The target is a Knr4/Smi1-like domain-containing protein from Moraxella.

Target sequence: MKQLKILDDNGQTDIQLIRDFEEEYNITLPTPYVELISRHNGLRLYNNRFEFVDIEGTIDSTEIYFLIFGDAWYDKIVDYQWSGDPYEHENIIPFGINALGDRICFDYRQDLSSNNPPVCLVDCEDTFTDEHGQEKMVIFPVANSFDEFLDMLYEESE

Starting binder: MKKRRKTAEVTLEDPDAEIVGLLRAPPDAKIEQDGNTLTVTVNSSDRTRVTVMYEDSDGKKYQLRVRIA

The predicted pose of the binder on its target:
Amino acid sequence: MKQLKILDDNGQTDIQLIRDFEEEYNITLPTPYVELISRHNGLRLYNNRFEFVDIEGTIDSTEIYFLIFGDAWYDKIVDYQWSGDPYEHENIIPFGINALGDRICFDYRQDLSSNNPPVCLVDCEDTFTDEHGQEKMVIFPVANSFDEFLDMLYEESE
Amino acid sequence: MKKRRKTAEVTLEDPDAEIVGLLRAPPDAKIEQDGNTLTVTVNSSDRTRVTVMYEDSDGKKYQLRVRIA
């Protein structure tokens, strides 16, 4: 397992805030995520970059800033959840954001009862037209689990 | 891809503003303050902007997007 190189955090998370979030969205967050953010709310890493395959099949990269539980004036996890707009997907739960505003998410679409969902990147700009004629935000698969996502994180080279 | 040092200088309108930090900046970003003039330095291969967080003397909060070179 690759070591996380912690830059900063907002301290410990009140576990009740995490449990309330799970109840509100009717999900179970992955145990390694809960353990990590319980100690490091709003986690910021030196090794925060990851690769993904864009719509054209080209390898691209971006970064994660973990969203924050509780009282914060920026990057609050509750503020980055979906509002029910037609472009949005159900059962996708943002837990991070990049500098562009794309969301890094747990993807519960295949199994809402999972405690180990895949991780995906939801593009803040691009849409596609689905099989019903509805425009939807583009989704890129990133990792098959949160542990796999953490293992792929790297630090931009000098 | 290699990081490049990028620097921007910006002057805040409020001379009493208090810098809180940078929002979602590259890990090694720095802010240096001289009065109400800020010098922001980042090392990044692809960033063209950073956001400065600051408070005015009344405690009102601001996010200022700064173009970097």
């Amino acid at each position: 397992m690759k070591q996380l190189k912690i830059l900063d955090d907002n301290g410990q998370t009140d576990i009740q805030l995490i449990r309330d979030f799970e109840e509100e969205y009717n999900i179970t967050l992955p145990t390694p995520y809960v353990e990590l953010i319980s100690r490091h709310n709003g986690l910021r890493l030196y090794n925060n970059r990851f690769e993904f395959v864009d719509i054209e099949g080209t390898i691209d990269s971006t970064e994660i800033y973990f969203l924050i539980f509780g009282d914060a004036w920026y990057d609050k996890i509750v503020d980055y959840q979906w509002s029910g707009d037609p472009y949005e997907h159900e059962n996708i739960i943002p837990f991070g954001i990049n500098a562009l505003g794309d969301r890094i998410c747990f993807d519960y679409r295949q199994d809402l009862s999972s405690n180990n969902p895949p991780v995906c990147l939801v593009d803040c700009e691009d849409t596609f037209t689905d099989e019903h004629g509805q425009e939807k935000m583009v989704i890129f698969p990133v990792a098959n689990s949160f542990d796999e996502f953490l293992d792929m994180l790297y630090e931009e080279s000098e | 891809m290699k990081k490049r040092r990028k620097t921007a200088e910006v002057t805040l309108e409020d001379p009493d503003a208090e810098i809180v930090g940078l929002l979602r900046a590259p890990p090694d970003a720095k802010i240096e303050q001289d009065g109400n003039t800020l010098t922001v330095t980042v090392n990044s291969s692809d960033r063209t902007r950073v956001t400065v967080m600051y408070e005015d003397s009344d405690g009102k909060k601001y996010q200022l997007r700064v173009r970097i070179a």

Every structure and binding outcome described here is a computational prediction, not a measurement.

## Positions 7 and 23

What does T7→I + L23→T do to the starting binder? It is predicted to weaken binding sharply. The binder's T7, in the first strand, has no lasting target contact, while its loop residue L23 rests against the target's Y74. Threonine offers that ring less nonpolar surface, a possible cause, but the variant cannot be placed reliably on the target.

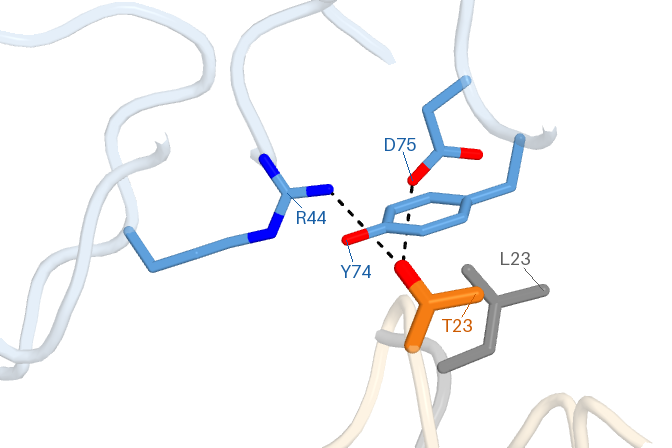
L23→T near target R44, Y74 and D75, with the old side chain gray, the new one orange and target residues blue. Dashes in these pictures mark polar contacts in a single prediction; the text counts only contacts that most of the models share.

## Positions 27 and 62

How does P27→K + Y62→F fare? The pair is expected to hurt badly. The binder's P27 lies against target Y46, and its Y62 only grazes target W73. Lysine may loosen a loop that proline held stiff, though no dependable model of the complex is available to check.

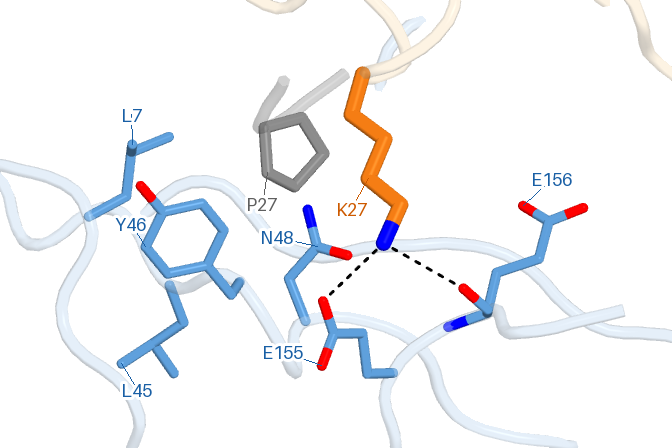
P27→K with target L7, L45, Y46 and N48.

## Positions 45 and 47

What about S45→D + R47→D? Binding is predicted to diminish greatly, leaving no trustworthy binding geometry. In this binder loop, S45 hydrogen-bonds to target E156, while R47 forms a salt bridge with target E63 and contacts Y65 and A99. Each aspartate would face a glutamate, so repulsion is a plausible explanation.

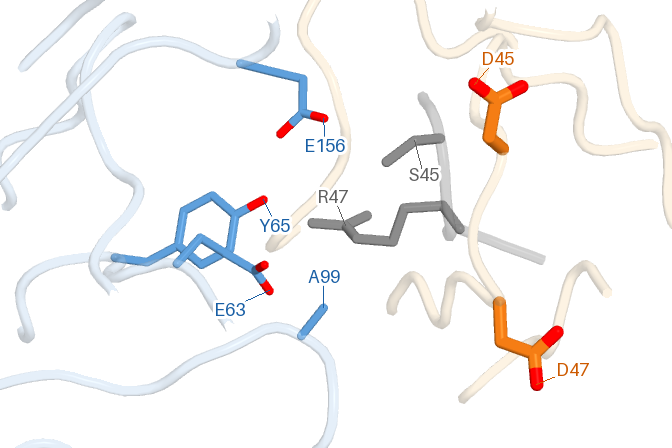
S45→D + R47→D with target E63, Y65, A99 and E156.

## Positions 1 and 47

Does M1→D + R47→L help or hurt? It is expected to hurt severely, and the binder's placement becomes uncertain. Leucine cannot reproduce R47's salt bridge to target E63 or its hydrogen bond to Y65. The binder's M1 has a backbone hydrogen bond to target S157, so aspartate there may also clash with the target's acidic tail.

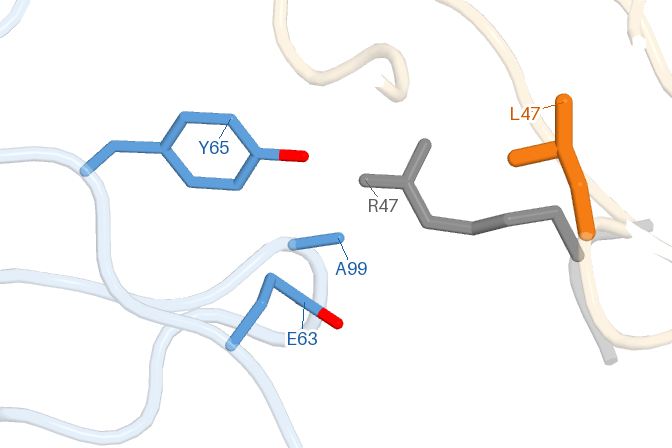
R47→L, laid onto the earlier design's pose, with target E63, Y65 and A99.

## Positions 24 and 44

What follows from R24→Y + S44→K? A large predicted loss of binding, with no reliable docked arrangement. The binder's R24 leans on target Y65 and pairs with D75 through a salt bridge that tyrosine cannot make. Its S44 only brushes target E156, so the lost charge pair is the likelier suspect.

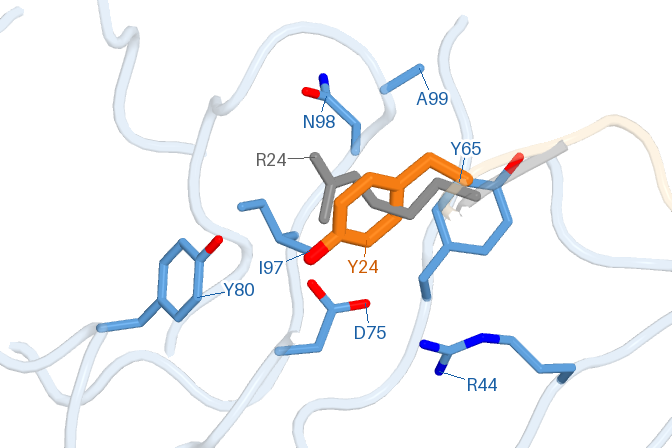
R24→Y, laid onto the earlier design's pose, with target R44, Y65, D75 and I97.

## Positions 46 and 47

How does the complex respond to D46→F + R47→K? This pair is predicted to stabilize it and becomes the running best. The binder's D46 had a salt bridge with target R49 but sat near the like-charged E156. Phenylalanine lies against both, perhaps relieving that repulsion.

K47 holds no steady contact, so the arginine's interactions are dispensable in this setting. The binder's first residues also lose contacts with the target's tail, while its L23 gains a backbone hydrogen bond to target R44 and touches W73.

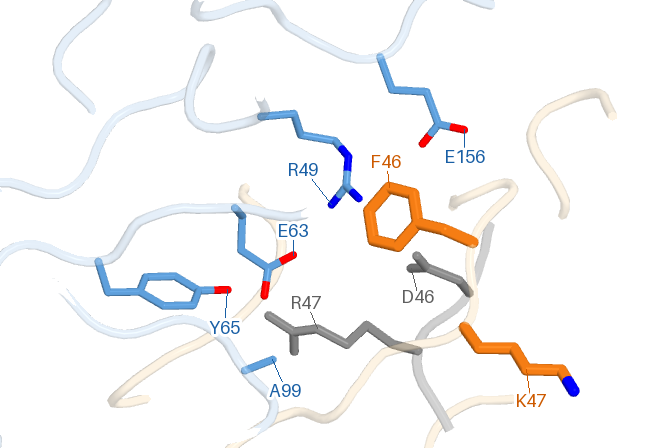
D46→F + R47→K with target R49, E63, Y65, A99 and E156.

## Position 44

Does S44→T alone matter? It is predicted to boost binding, and it is carried forward. At this position in the binder's third strand, serine hardly reaches target E156, whereas threonine hydrogen-bonds to it. Threonine suits strands well, and its branching may help aim the hydroxyl.

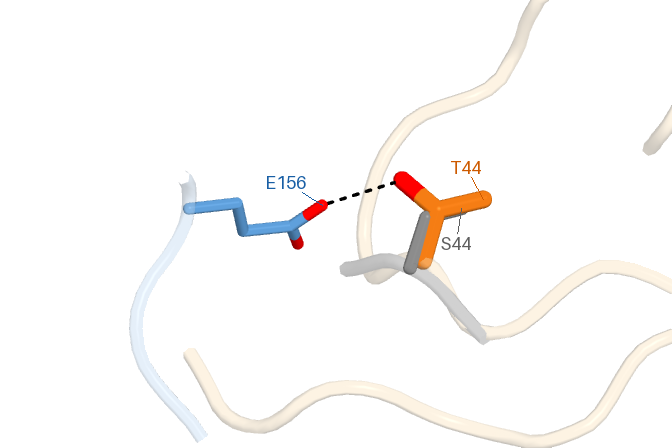
S44→T with target E156.

## Positions 46 and 61

What happens with F46→I + K61→V? Predicted binding weakens dramatically. The binder's I46 only skims target R49 and E156, where the ring sat snugly. In the fifth strand, V61 loses the lysine's contact with target W73. Both replacements may simply lack reach.

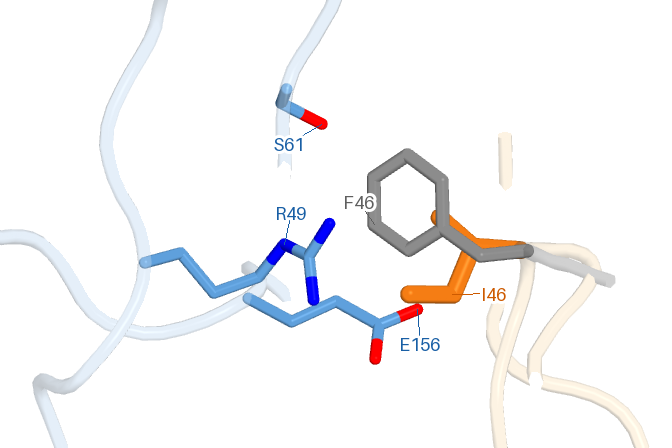
F46→I with target R49, S61 and E156.

## Position 27

Is P27→A any different from the running best? It is expected to leave binding essentially unchanged, and it is not kept. Alanine preserves the contact with target Y46 and adds one with L7, suggesting that proline's ring is not essential here.

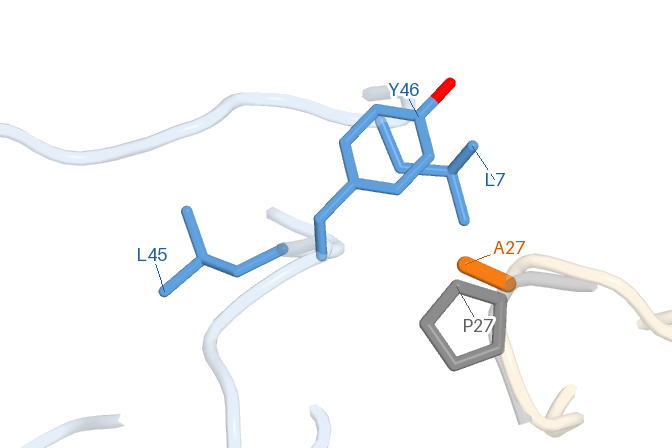
P27→A with target L7, L45 and Y46.

## Position 49

What does reversing a binder charge with R49→E do? It makes no real difference to predicted binding, so arginine stays. Both side chains sit against target L100 from the fourth strand, and this nonpolar neighbor seems indifferent to their charge.

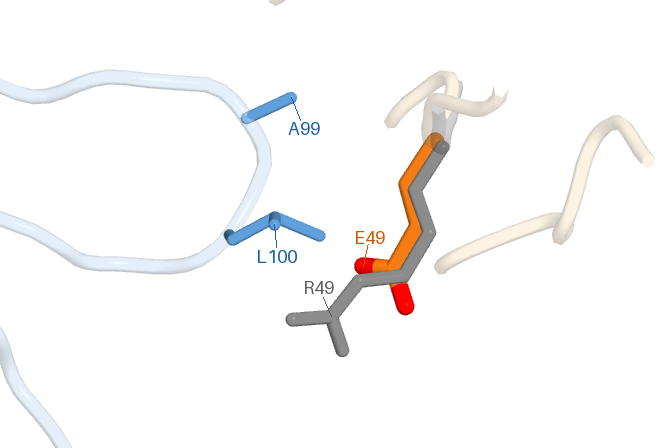
Binder R49→E with target A99 and L100.

## Positions 25 and 63

Where does A25→L + Q63→N lead? It is predicted to destabilize the complex substantially. The binder's L25 keeps alanine's backbone hydrogen bond to target Y65, while N63 loses a faint contact with Y74. Nearby, binder R24 gains a backbone hydrogen bond to Y65 but lies less closely against D75, and L23 loses its bond to target R44. The bulkier leucine may be shifting the loop.

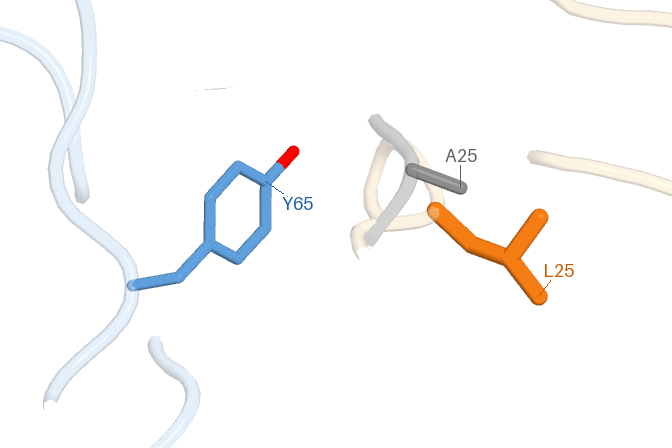
A25→L with target Y65.

## Positions 26 and 46

And P26→W + F46→M? These mutations are expected to hurt greatly, and the binder no longer settles into a credible position. Its P26 makes only glancing contact with target Y65 but may shape the loop. Methionine, meanwhile, removes the flat ring from beside target R49 and E156. Either change could be responsible.

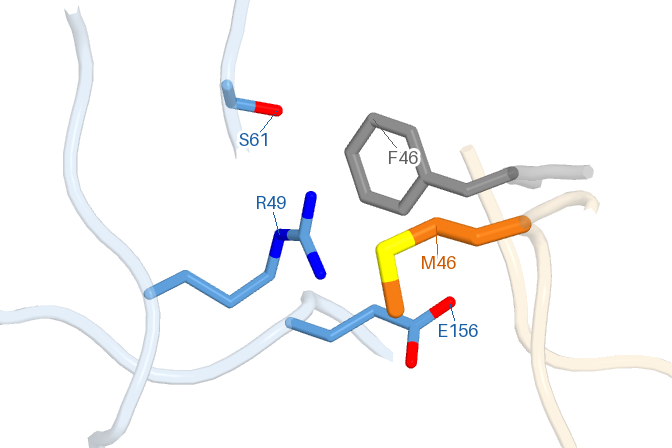
F46→M with target R49, S61 and E156.

## Positions 24 and 61

What comes of R24→Y + K61→Y? Binding is predicted to diminish steeply. The binder's Y24 touches more of the target, adding I97 and A99 to Y65 and D75, but it trades the D75 salt bridge for a hydrogen bond. Y61 loses hold of target W73. Extra contact apparently does not make up for these losses.

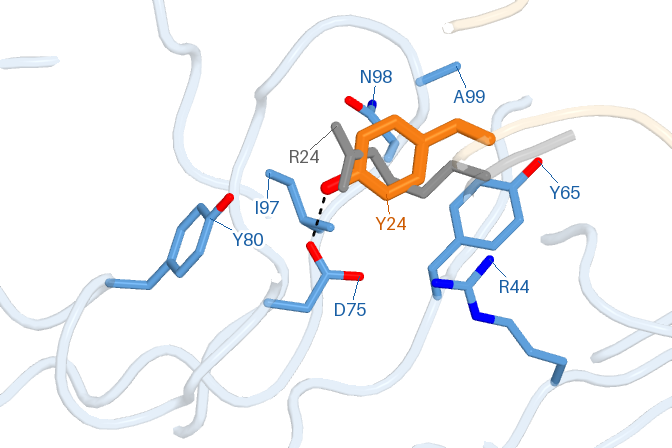
R24→Y with target Y65, D75, I97 and A99.

## Positions 23 and 46

How does L23→I + F46→Y compare? It is predicted to strengthen binding and takes over as the running best. The binder's I23 retains leucine's contacts with target R44 and Y74. Its Y46 keeps the ring against target R49 and E156 and adds a hydrogen bond to R49. That bond may explain the gain, which comes even though binder T44 loses its own bond to E156.

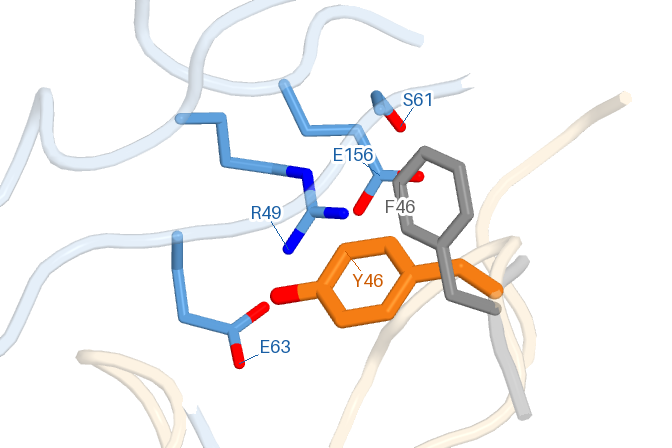
F46→Y with target R49, S61, E63 and E156.

## Positions 23 and 61

What do two prolines, I23→P + K61→P, bring? They are expected to help, and both are kept. The binder's P23 gives up contact with target Y74 but retains the backbone hydrogen bond to R44, while P61 still meets target W73. Binder L22 now nestles against target D8 and D9, and K3 reaches E158. A stiffer backbone may position these neighbors better, though the two prolines' effects cannot be separated.

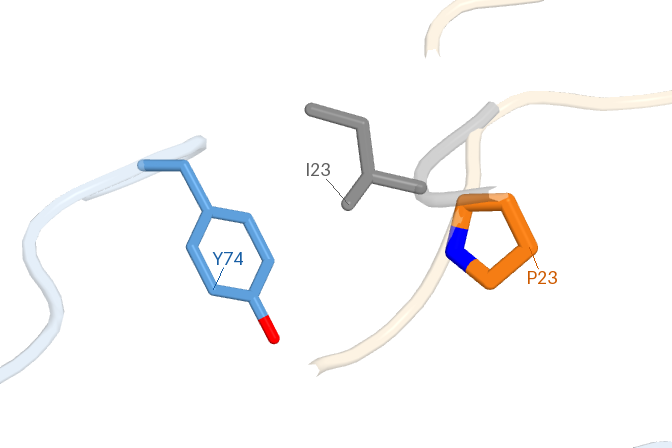
I23→P with target Y74.

## Positions 1 and 53

What is the effect of M1→A + M53→L? It is predicted to weaken binding, so the running best stands. Neither residue at binder position 1 has a steady contact, and L53, like methionine, lies against target W73 and Y74. Binder P23 and E55 gain contacts with those rings, but L22 loses D8, D9 and N10. Branched leucine may seat the binder a little differently.

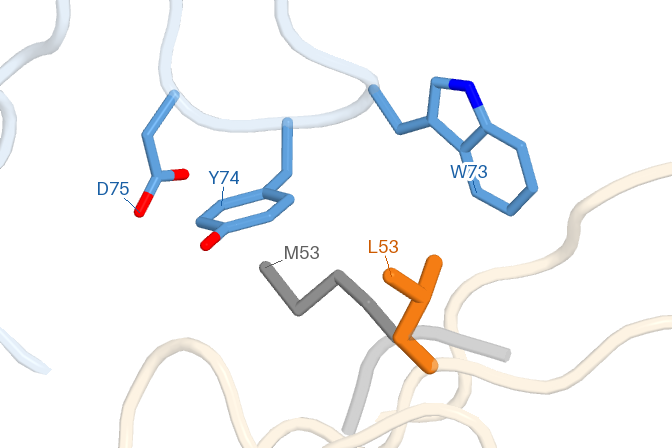
M53→L with target W73, Y74 and D75.

## What this target wants

The best design overall carries L23→P + S44→T + D46→Y + R47→K + K61→P. It is predicted to bind far more strongly than the starting binder, with a confidently modelled interface.

Final binder: MKKRRKTAEVTLEDPDAEIVGLPRAPPDAKIEQDGNTLTVTVNTSYKTRVTVMYEDSDGKPYQLRVRIA

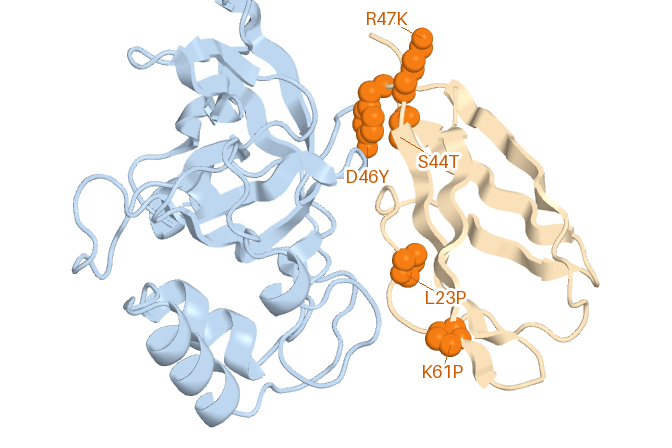
The whole final complex, with the target pale blue, the binder pale orange and side chains that differ from the start as orange spheres.

The predictions favor a binder loop that grips through both backbone and side chains. L22 supplies nonpolar bulk against target D8 to N10, G42 and Y74, while the backbones of P23 and A25 hydrogen-bond to target R44 and Y65. Position 24 appears to want arginine, paired with target D75. Proline or alanine at 27 suits target Y46.

In the other binder loop, the predictions favor an aromatic ring at 46, with tyrosine able to hydrogen-bond to target R49. Binder S45 and K3 engage target E156, and threonine is preferred to serine at 44. On the binder's strands, M53, P61 and Q63 cover the target's W73 and Y74 rings.

The mutations to treat warily were all tested in pairs, so their individual costs are uncertain. The predictions argue against acidic residues facing target E63 and E156, tyrosine at binder position 24, bulky residues at 25 and 26, isoleucine or methionine at 46, leucine at 53, and side chains at 61 that lose touch with W73.